User: The target is a HypC/HybG/HupF family hydrogenase formation chaperone from the Patescibacteria group.

Target sequence: MCLATPSKVVKIENDWAVVESLPTGKAGNNHQHRVNLALLKDVKIGDYLLIHDQLAINKVAENEAKQILKLIEDHRKH

Starting minibinder sequence: MSSSIKKYYIKTAVELAKRVLEKIDDDDDDDEKIKKLIERAKQNDPHAAILALRKIIKKIEKKKKDDEMDLLKKSLKSLIKDLKEFMSQ

Predicted complex (target, then binder):
């Protein structure tokens, strides 16, 4: 159903981050939503996170985040 | 392609399992069994991943109920559902 999707941290509010979904190459909306940071340490604005449900699972590099997004998009097209 | 997406699902489950297990900080025999299942899951074994996630959910259910534990349990259950749906395709 819902794969862990990469998102970028735009704001930090205590144990929560506001994240923005990465663009998919389509003219679309970059939804912001809150994710819980209970599993991670030292999260900063500009970090890229893998999100499942409302939970941040891991920090990833920008290039890895883009590779993951491409993998997800390629899977959805077929 | 399909093999790549399968590996990503398993990797996600492994990372979630590892981080939740570390977060709940419970040093008992179940932790070692879960760690072994995580290692098997890394060898592209989605059944081991599901078993690890299920065992972690049971450990959470033994703890005092709070919003953080409910969030963790919900995410674990959601990932188990995703793994099962993937495996049935």
């Amino acid at each position: 159903m819902c794969l862990a999707t990469p998102s970028k941290v735009v704001k930090i509010e205590n144990d929560w981050a506001v994240v923005e979904s990465l663009p998919t190459g389509k003219a679309g909306n970059n939804h912001q939503h809150r994710v819980n940071l209970a599993l991670l340490k030292d999260v900063k604005i500009g970090d890229y996170l893998l999100i499942h449900d409302q939970l941040a699972i891991n920090k990833v590099a920008e290039n890895e985040a883009k590779q993951i997004l491409k993998l997800i998009e390629d899977h959805r097209k077929h | 392609m399909s093999s790549s997406i399968k590996k990503y699902y398993i990797k996600t489950a492994v990372e979630l399992a590892k981080r939740v297990l570390e977060k709940i900080d419970d040093d008992d025999d179940d932790d070692e069994k879960i760690k072994k299942l995580i290692e098997r899951a890394k060898q592209n074994d989605p059944h081991a991943a599901i078993l690890a996630l299920r065992k972690i959910i049971k450990k959470i259910e033994k703890k005092k109920k709070d919003d953080e534990m409910d969030l963790l349990k919900k995410s674990l259950k959601s990932l188990i559902k995703d793994l099962k749906e993937f495996m049935s395709q």

Model: Every statement about binding here rests on a prediction, with structures and outcomes alike computed rather than measured.

User: What does L16I do in the binder's first helix?

Model: It is expected to leave affinity about the same. L16 only grazes the target's L39, L55 and I57, while isoleucine rests against H52 and I57, and the binder's R19 loses touch with target L40. Either aliphatic shape seems acceptable here. The starting design remains the template, meaning the best design so far, on which each edit is made.

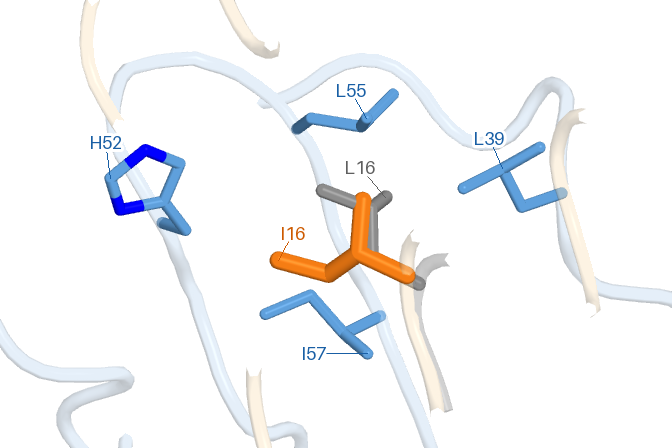
L16I beside target L39, H52, L55 and I57, with the old side chain in gray, the new one in orange and target residues in blue. The close-ups each come from a single predicted structure, whose polar contacts are dashed; only those that persist from model to model count as bonds in the text.

User: What about S78D, in the fourth helix?

Model: This edit is expected to enhance affinity. Serine makes only glancing contact with the target's H52. Aspartate puts a negative charge near the target's D53, and the binder's S75 stops leaning on target L55. Like charges normally repel, so these contacts do not explain the gain. S78D becomes part of the template.

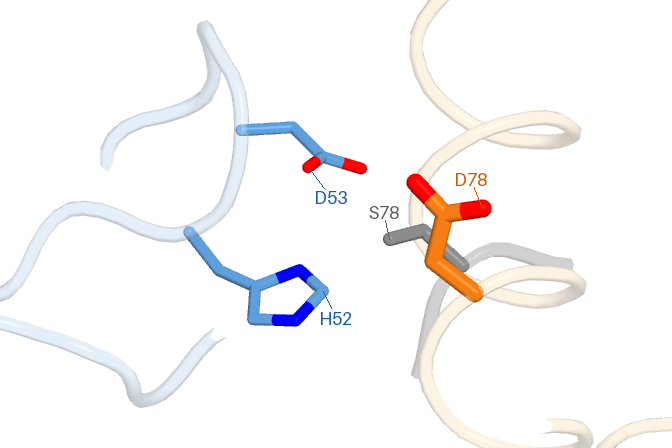
S78D with target H52 and D53.

User: How does R19F fare, back in the first helix?

Model: It is expected to reduce affinity sharply. R19 lies against the target's L39, L40 and N58, and hydrogen bonds to N58 and the backbone of I57. With phenylalanine, the prediction cannot place the binder reliably, so there are no new contacts to interpret. A rigid ring with no hydrogen bond donor plausibly suits this partly polar site poorly. The template keeps R19.

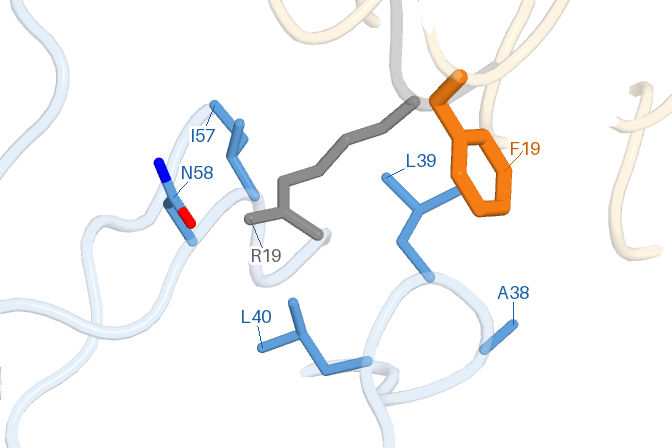
R19F with target A38, L39, L40, I57 and N58.

User: And T12Y, in the same helix?

Model: A large reduction in affinity is expected. T12 sits against the target's A4. Tyrosine keeps that contact, reaches H52 and I57, and hydrogen bonds to H52 and the backbones of I51 and H52. The binder's K74 also gains a salt bridge to target D53. However, binder I5, Y8 and E15 lose their packing with target L3, A4 and N58, respectively. The bulky ring may be paying for its own contacts by displacing the rest of the helix. T12 stays.

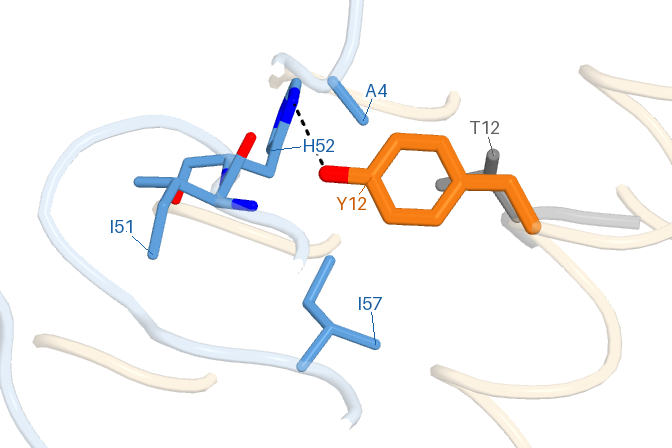
T12Y with target A4, I51, H52 and I57.

User: What happens if the charge at binder position 78 is reversed with D78K?

Model: The variant is expected to reduce affinity. Lysine removes the like-charge pairing with the target's D53 and lies along H52 and D53, though without a salt bridge. Nearby, the binder's S75 trades its side-chain hydrogen bond to target H52 for one made through its backbone, bonds to D53 and touches L55 again. That rearrangement may be the cost, since both serine and lysine at 78 leave S75 against L55 and both trail aspartate. The template retains D78.

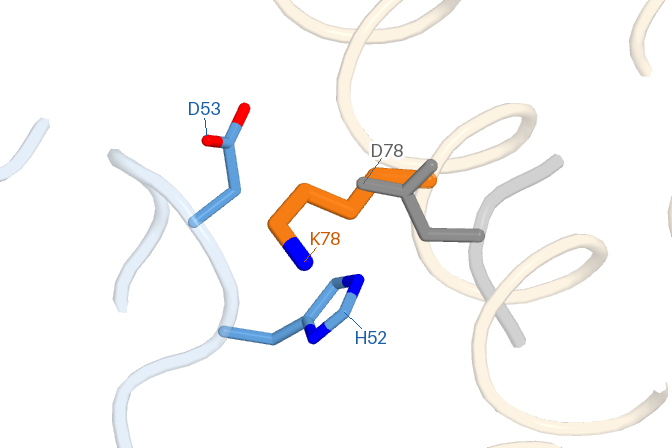
D78K with target H52 and D53.

User: What is predicted for F86I, near the binder's C-terminus?

Model: Here the edit is expected to enhance affinity. Phenylalanine and isoleucine both contact the target's M1, but with isoleucine the binder's Y9 reaches that methionine too. A smaller hydrophobic side chain may let the target's N-terminus settle between the first and fourth helices. The template now carries S78D+F86I.

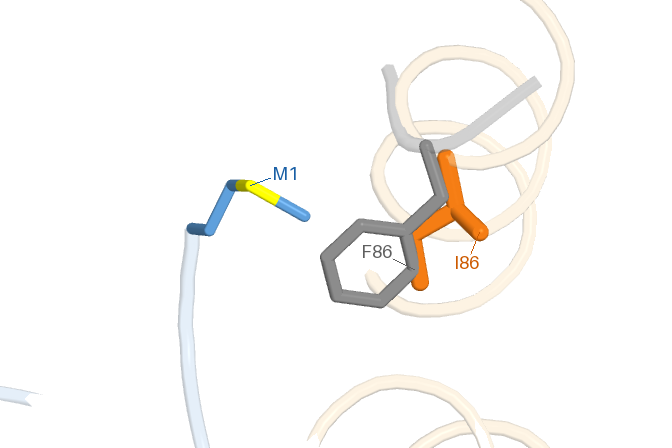
F86I with target M1.

User: What does R19N do on that template?

Model: Little change in affinity is expected. Asparagine preserves arginine's contact with target L39 and its hydrogen bond to the I57 backbone. It gives up L40 and the bond to N58, but the binder's E15 now hydrogen bonds to N58 instead. Set beside R19F, this suggests that donating a hydrogen bond matters more here than length or positive charge. The template still has R19.

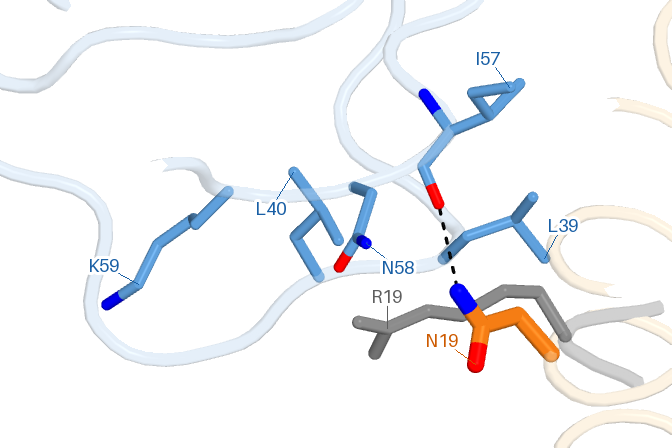
R19N with target L39, L40, I57, N58 and K59.

User: How about L71I, in the binder's fourth helix?

Model: Affinity is expected to hold steady. Leucine covers the target's W16 and N36, and isoleucine does the same while also touching L55. This exposed strand surface apparently accepts either hydrophobic isomer, and the added contact brings no clear benefit. The edit is not carried forward.

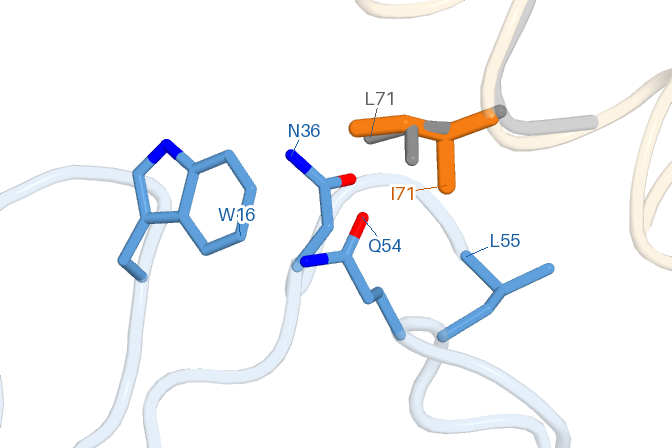
L71I with target W16, N36, Q54 and L55.

User: And S75T, one turn further along?

Model: That is expected to reduce affinity greatly. S75 hydrogen bonds to the target's H52, whereas threonine presses against H52 and L55 without that bond, and the binder's D82 bonds to H52 instead. Farther away, binder L71 leaves target W16, and the binder's own M1 leaves target M1 and H75. Threonine still has a hydroxyl, so the likely difficulty is its extra methyl group, which may crowd the site and shift the binder. S75 is retained.

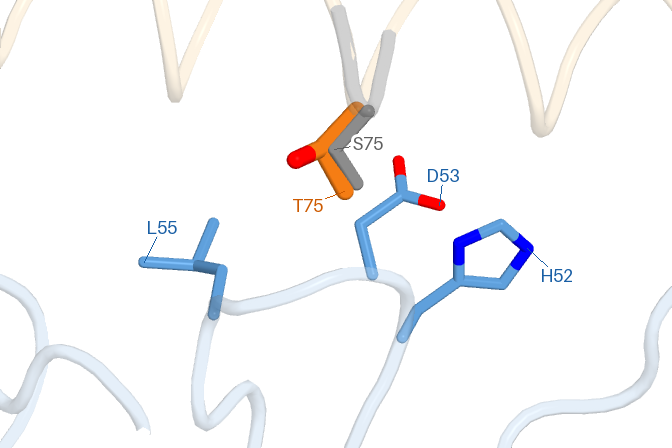
S75T with target H52, D53 and L55.

User: What does D67E change?

Model: It is expected to make no real difference to affinity. The binder's D67, in the fourth helix, has no consistent contact with the target, and the longer glutamate just brushes target W16. The charge is unchanged and the position is peripheral, which fits the outcome. The template stays as it is.

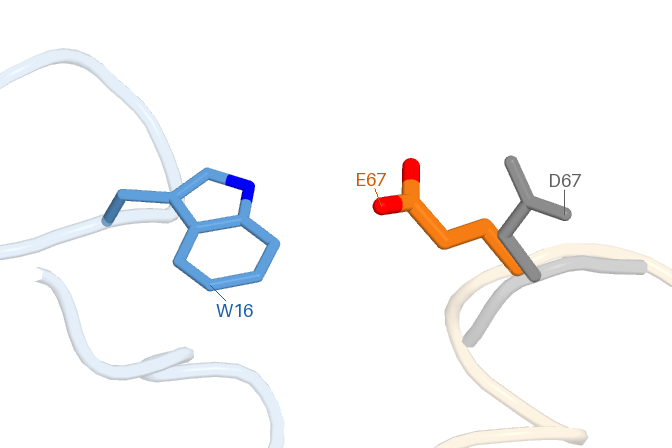
D67E with target W16.

User: What about E85M, toward the other end of that helix?

Model: The expected affinity is much the same. Glutamate already touches the target's M1, and methionine does likewise. Its greasier side chain finds no new partner, so this position seems to tolerate either a charged or a nonpolar residue. E85 remains.

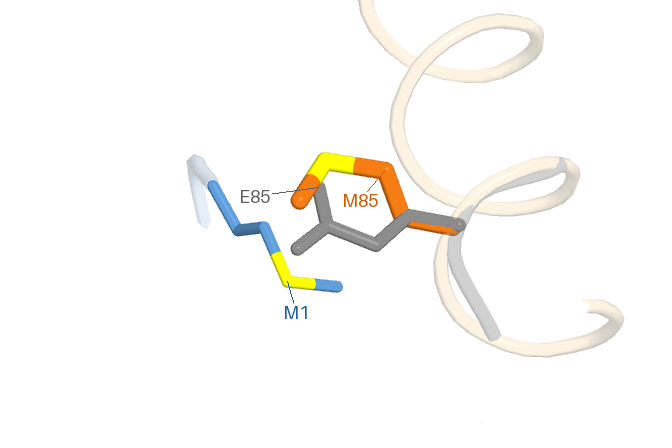
E85M with target M1.

User: How does the binder respond to D82I?

Model: The edit is expected to reduce affinity substantially. D82 touches the target's M1 and hydrogen bonds to the backbone of C2. Isoleucine keeps the M1 contact but has no side-chain atom that can make the bond. Target H52 switches its hydrogen bond from binder S75 to D78, which also packs against it, while binder I5 and L71 lose target L3 and W16. The aspartate probably anchors the target's N-terminus in a way that supports the wider interface. It stays in the template.

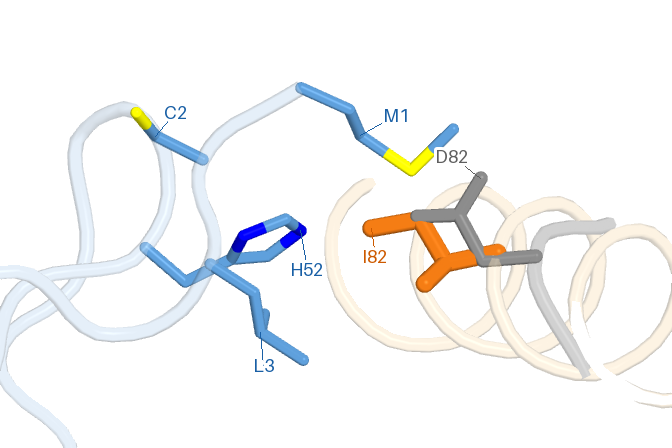
D82I with target M1, C2, L3 and H52.

User: What happens with Y9F, in the first helix?

Model: No appreciable shift in affinity is expected. Both rings lie against the target's M1, C2 and L3. The aromatic surface appears to do the work at this binder position, with the tyrosine hydroxyl dispensable. The template keeps Y9.

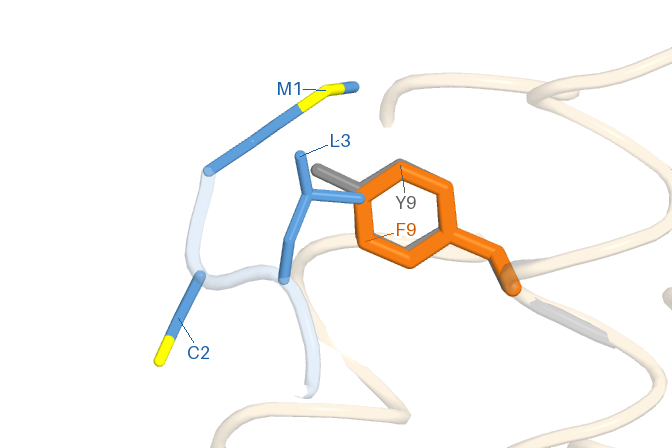
Y9F with target M1, C2 and L3.

User: And K74Y, in the fourth?

Model: A steep reduction in affinity is expected. In the template, K74 makes only faint contact with the target's D53, and tyrosine sits more fully against it. Lysine does form a salt bridge with D53 in the starting design, and its charge may offset the closeness of that acid to the binder's D78. This is an inference, as the contacts alone do not account for so large a loss. K74 is kept.

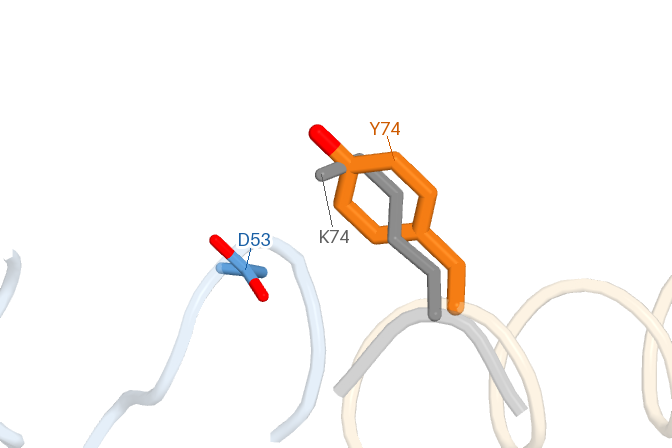
K74Y with target D53.

User: What does shortening a side chain with L72A do?

Model: It is expected to leave affinity essentially unchanged. The binder's L72 rests on target L39 and L55, while alanine scarcely reaches L55. Binder K23 and E68 also stop packing against target A38, though K23 gains a hydrogen bond to its backbone. That bond may compensate, or the leucine may contribute less than its position suggests. The template holds on to L72.

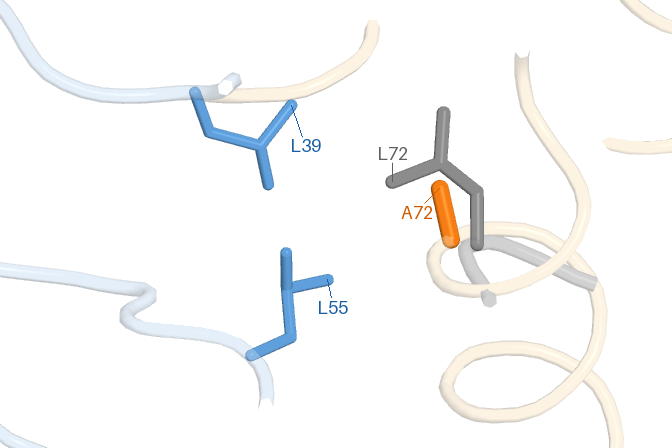
L72A with target L39 and L55.

User: How does D82E turn out?

Model: This variant is expected to reduce affinity. Glutamate touches the target's C2 and hydrogen bonds to H52, but loses aspartate's contact with M1 and its bond to the C2 backbone. The charge is the same, so reach and geometry seem to matter. Both replacements at binder position 82 lose that backbone bond and both fall behind, glutamate less severely than isoleucine. D82 stays.

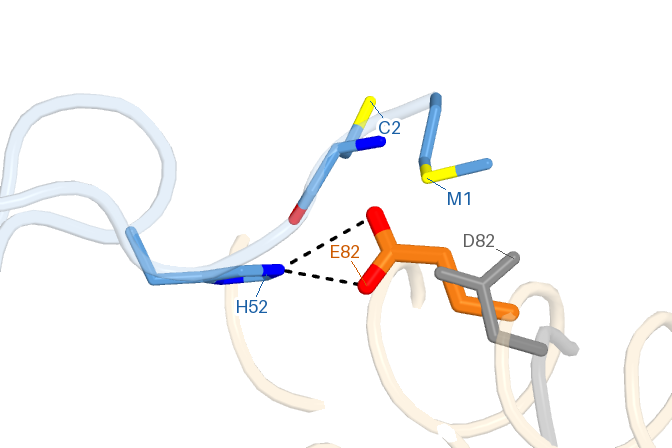
D82E with target M1, C2 and H52.

User: What is the outcome of K11L, in the first helix?

Model: Leucine is expected to reduce affinity. The binder's K11 forms a salt bridge with target E64 in the starting design, although in the template it only skims that residue. Leucine makes no lasting contact with the target. The edit may remove a loose electrostatic attraction and offer no packing in return. The template keeps its lysine.

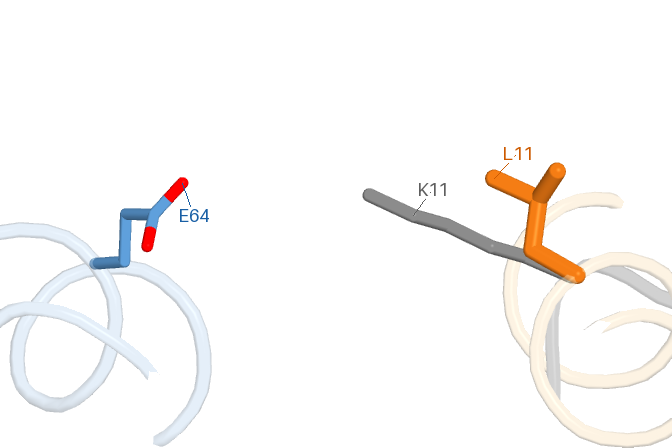
K11L with target E64.

User: And T12V, next to it?

Model: It is expected to reduce affinity by a wide margin. Valine is close to threonine in shape and contacts the target's A4 just as threonine does. Yet binder L71 loses target W16, and binder M1 loses target M1 and H75. The local contacts do not explain this. Since tyrosine also fares poorly, the site may need both small size and a hydroxyl, though no hydrogen bond from T12 to the target is evident. The edit is left out.

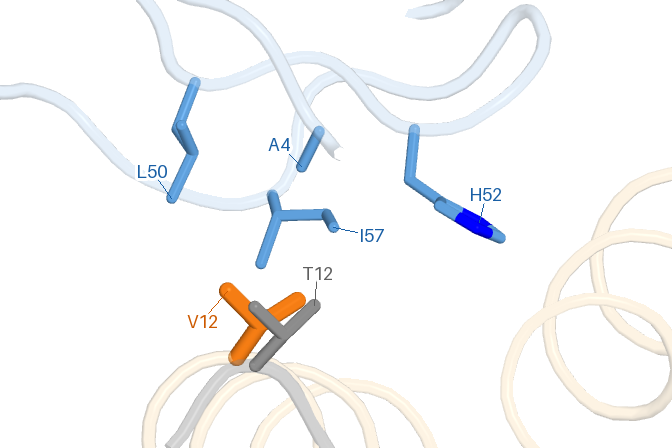
T12V with target A4, L50, H52 and I57.

User: Which design comes out best overall?

Model: The template with S78D+F86I does. Its interface is confidently predicted, and together the edits are expected to enhance affinity greatly over the starting design.

Final sequence: MSSSIKKYYIKTAVELAKRVLEKIDDDDDDDEKIKKLIERAKQNDPHAAILALRKIIKKIEKKKKDDEMDLLKKSLKDLIKDLKEIMSQ

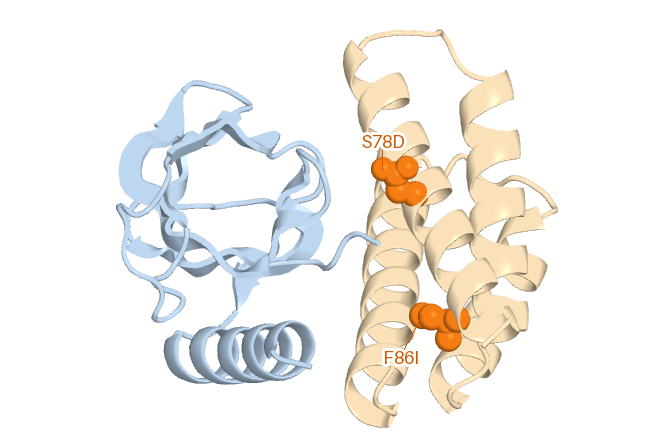
The whole final complex, with the target in pale blue, the binder in pale orange and the side chains that differ from the start as orange spheres.

User: So what does this target want from a binder?

Model: The predictions favor a binder whose first and fourth helices enclose the target's N-terminus and extend across its strands. Binder I5 and Y8 meet target L3 and L71, and Y8 hydrogen bonds to the A4 backbone, although neither position is varied. Around target M1, either tyrosine or phenylalanine serves at binder position 9, and isoleucine is preferred to phenylalanine at 86.

The most demanding binder positions are small and polar. The predictions favor threonine at 12 against target A4, serine at 75 bonding to H52, and aspartate at 82 bonding to the C2 backbone. Position 19 appears to need a hydrogen bond donor for the target's I57 backbone, with arginine or asparagine both serving. Lysine is favored at 11 and 74, near the target's E64 and D53, and aspartate at 78 despite the neighboring like charge. Binder positions 16, 67, 71, 72 and 85 tolerate the edits tried.

The predictions argue against aromatic rings at 12, 19 and 74, hydrophobic replacements at 11, 12 and 82, lysine at 78, and even slightly larger side chains at 75 and 82. On this target, they favor preserving the close polar fit over simply adding contacts.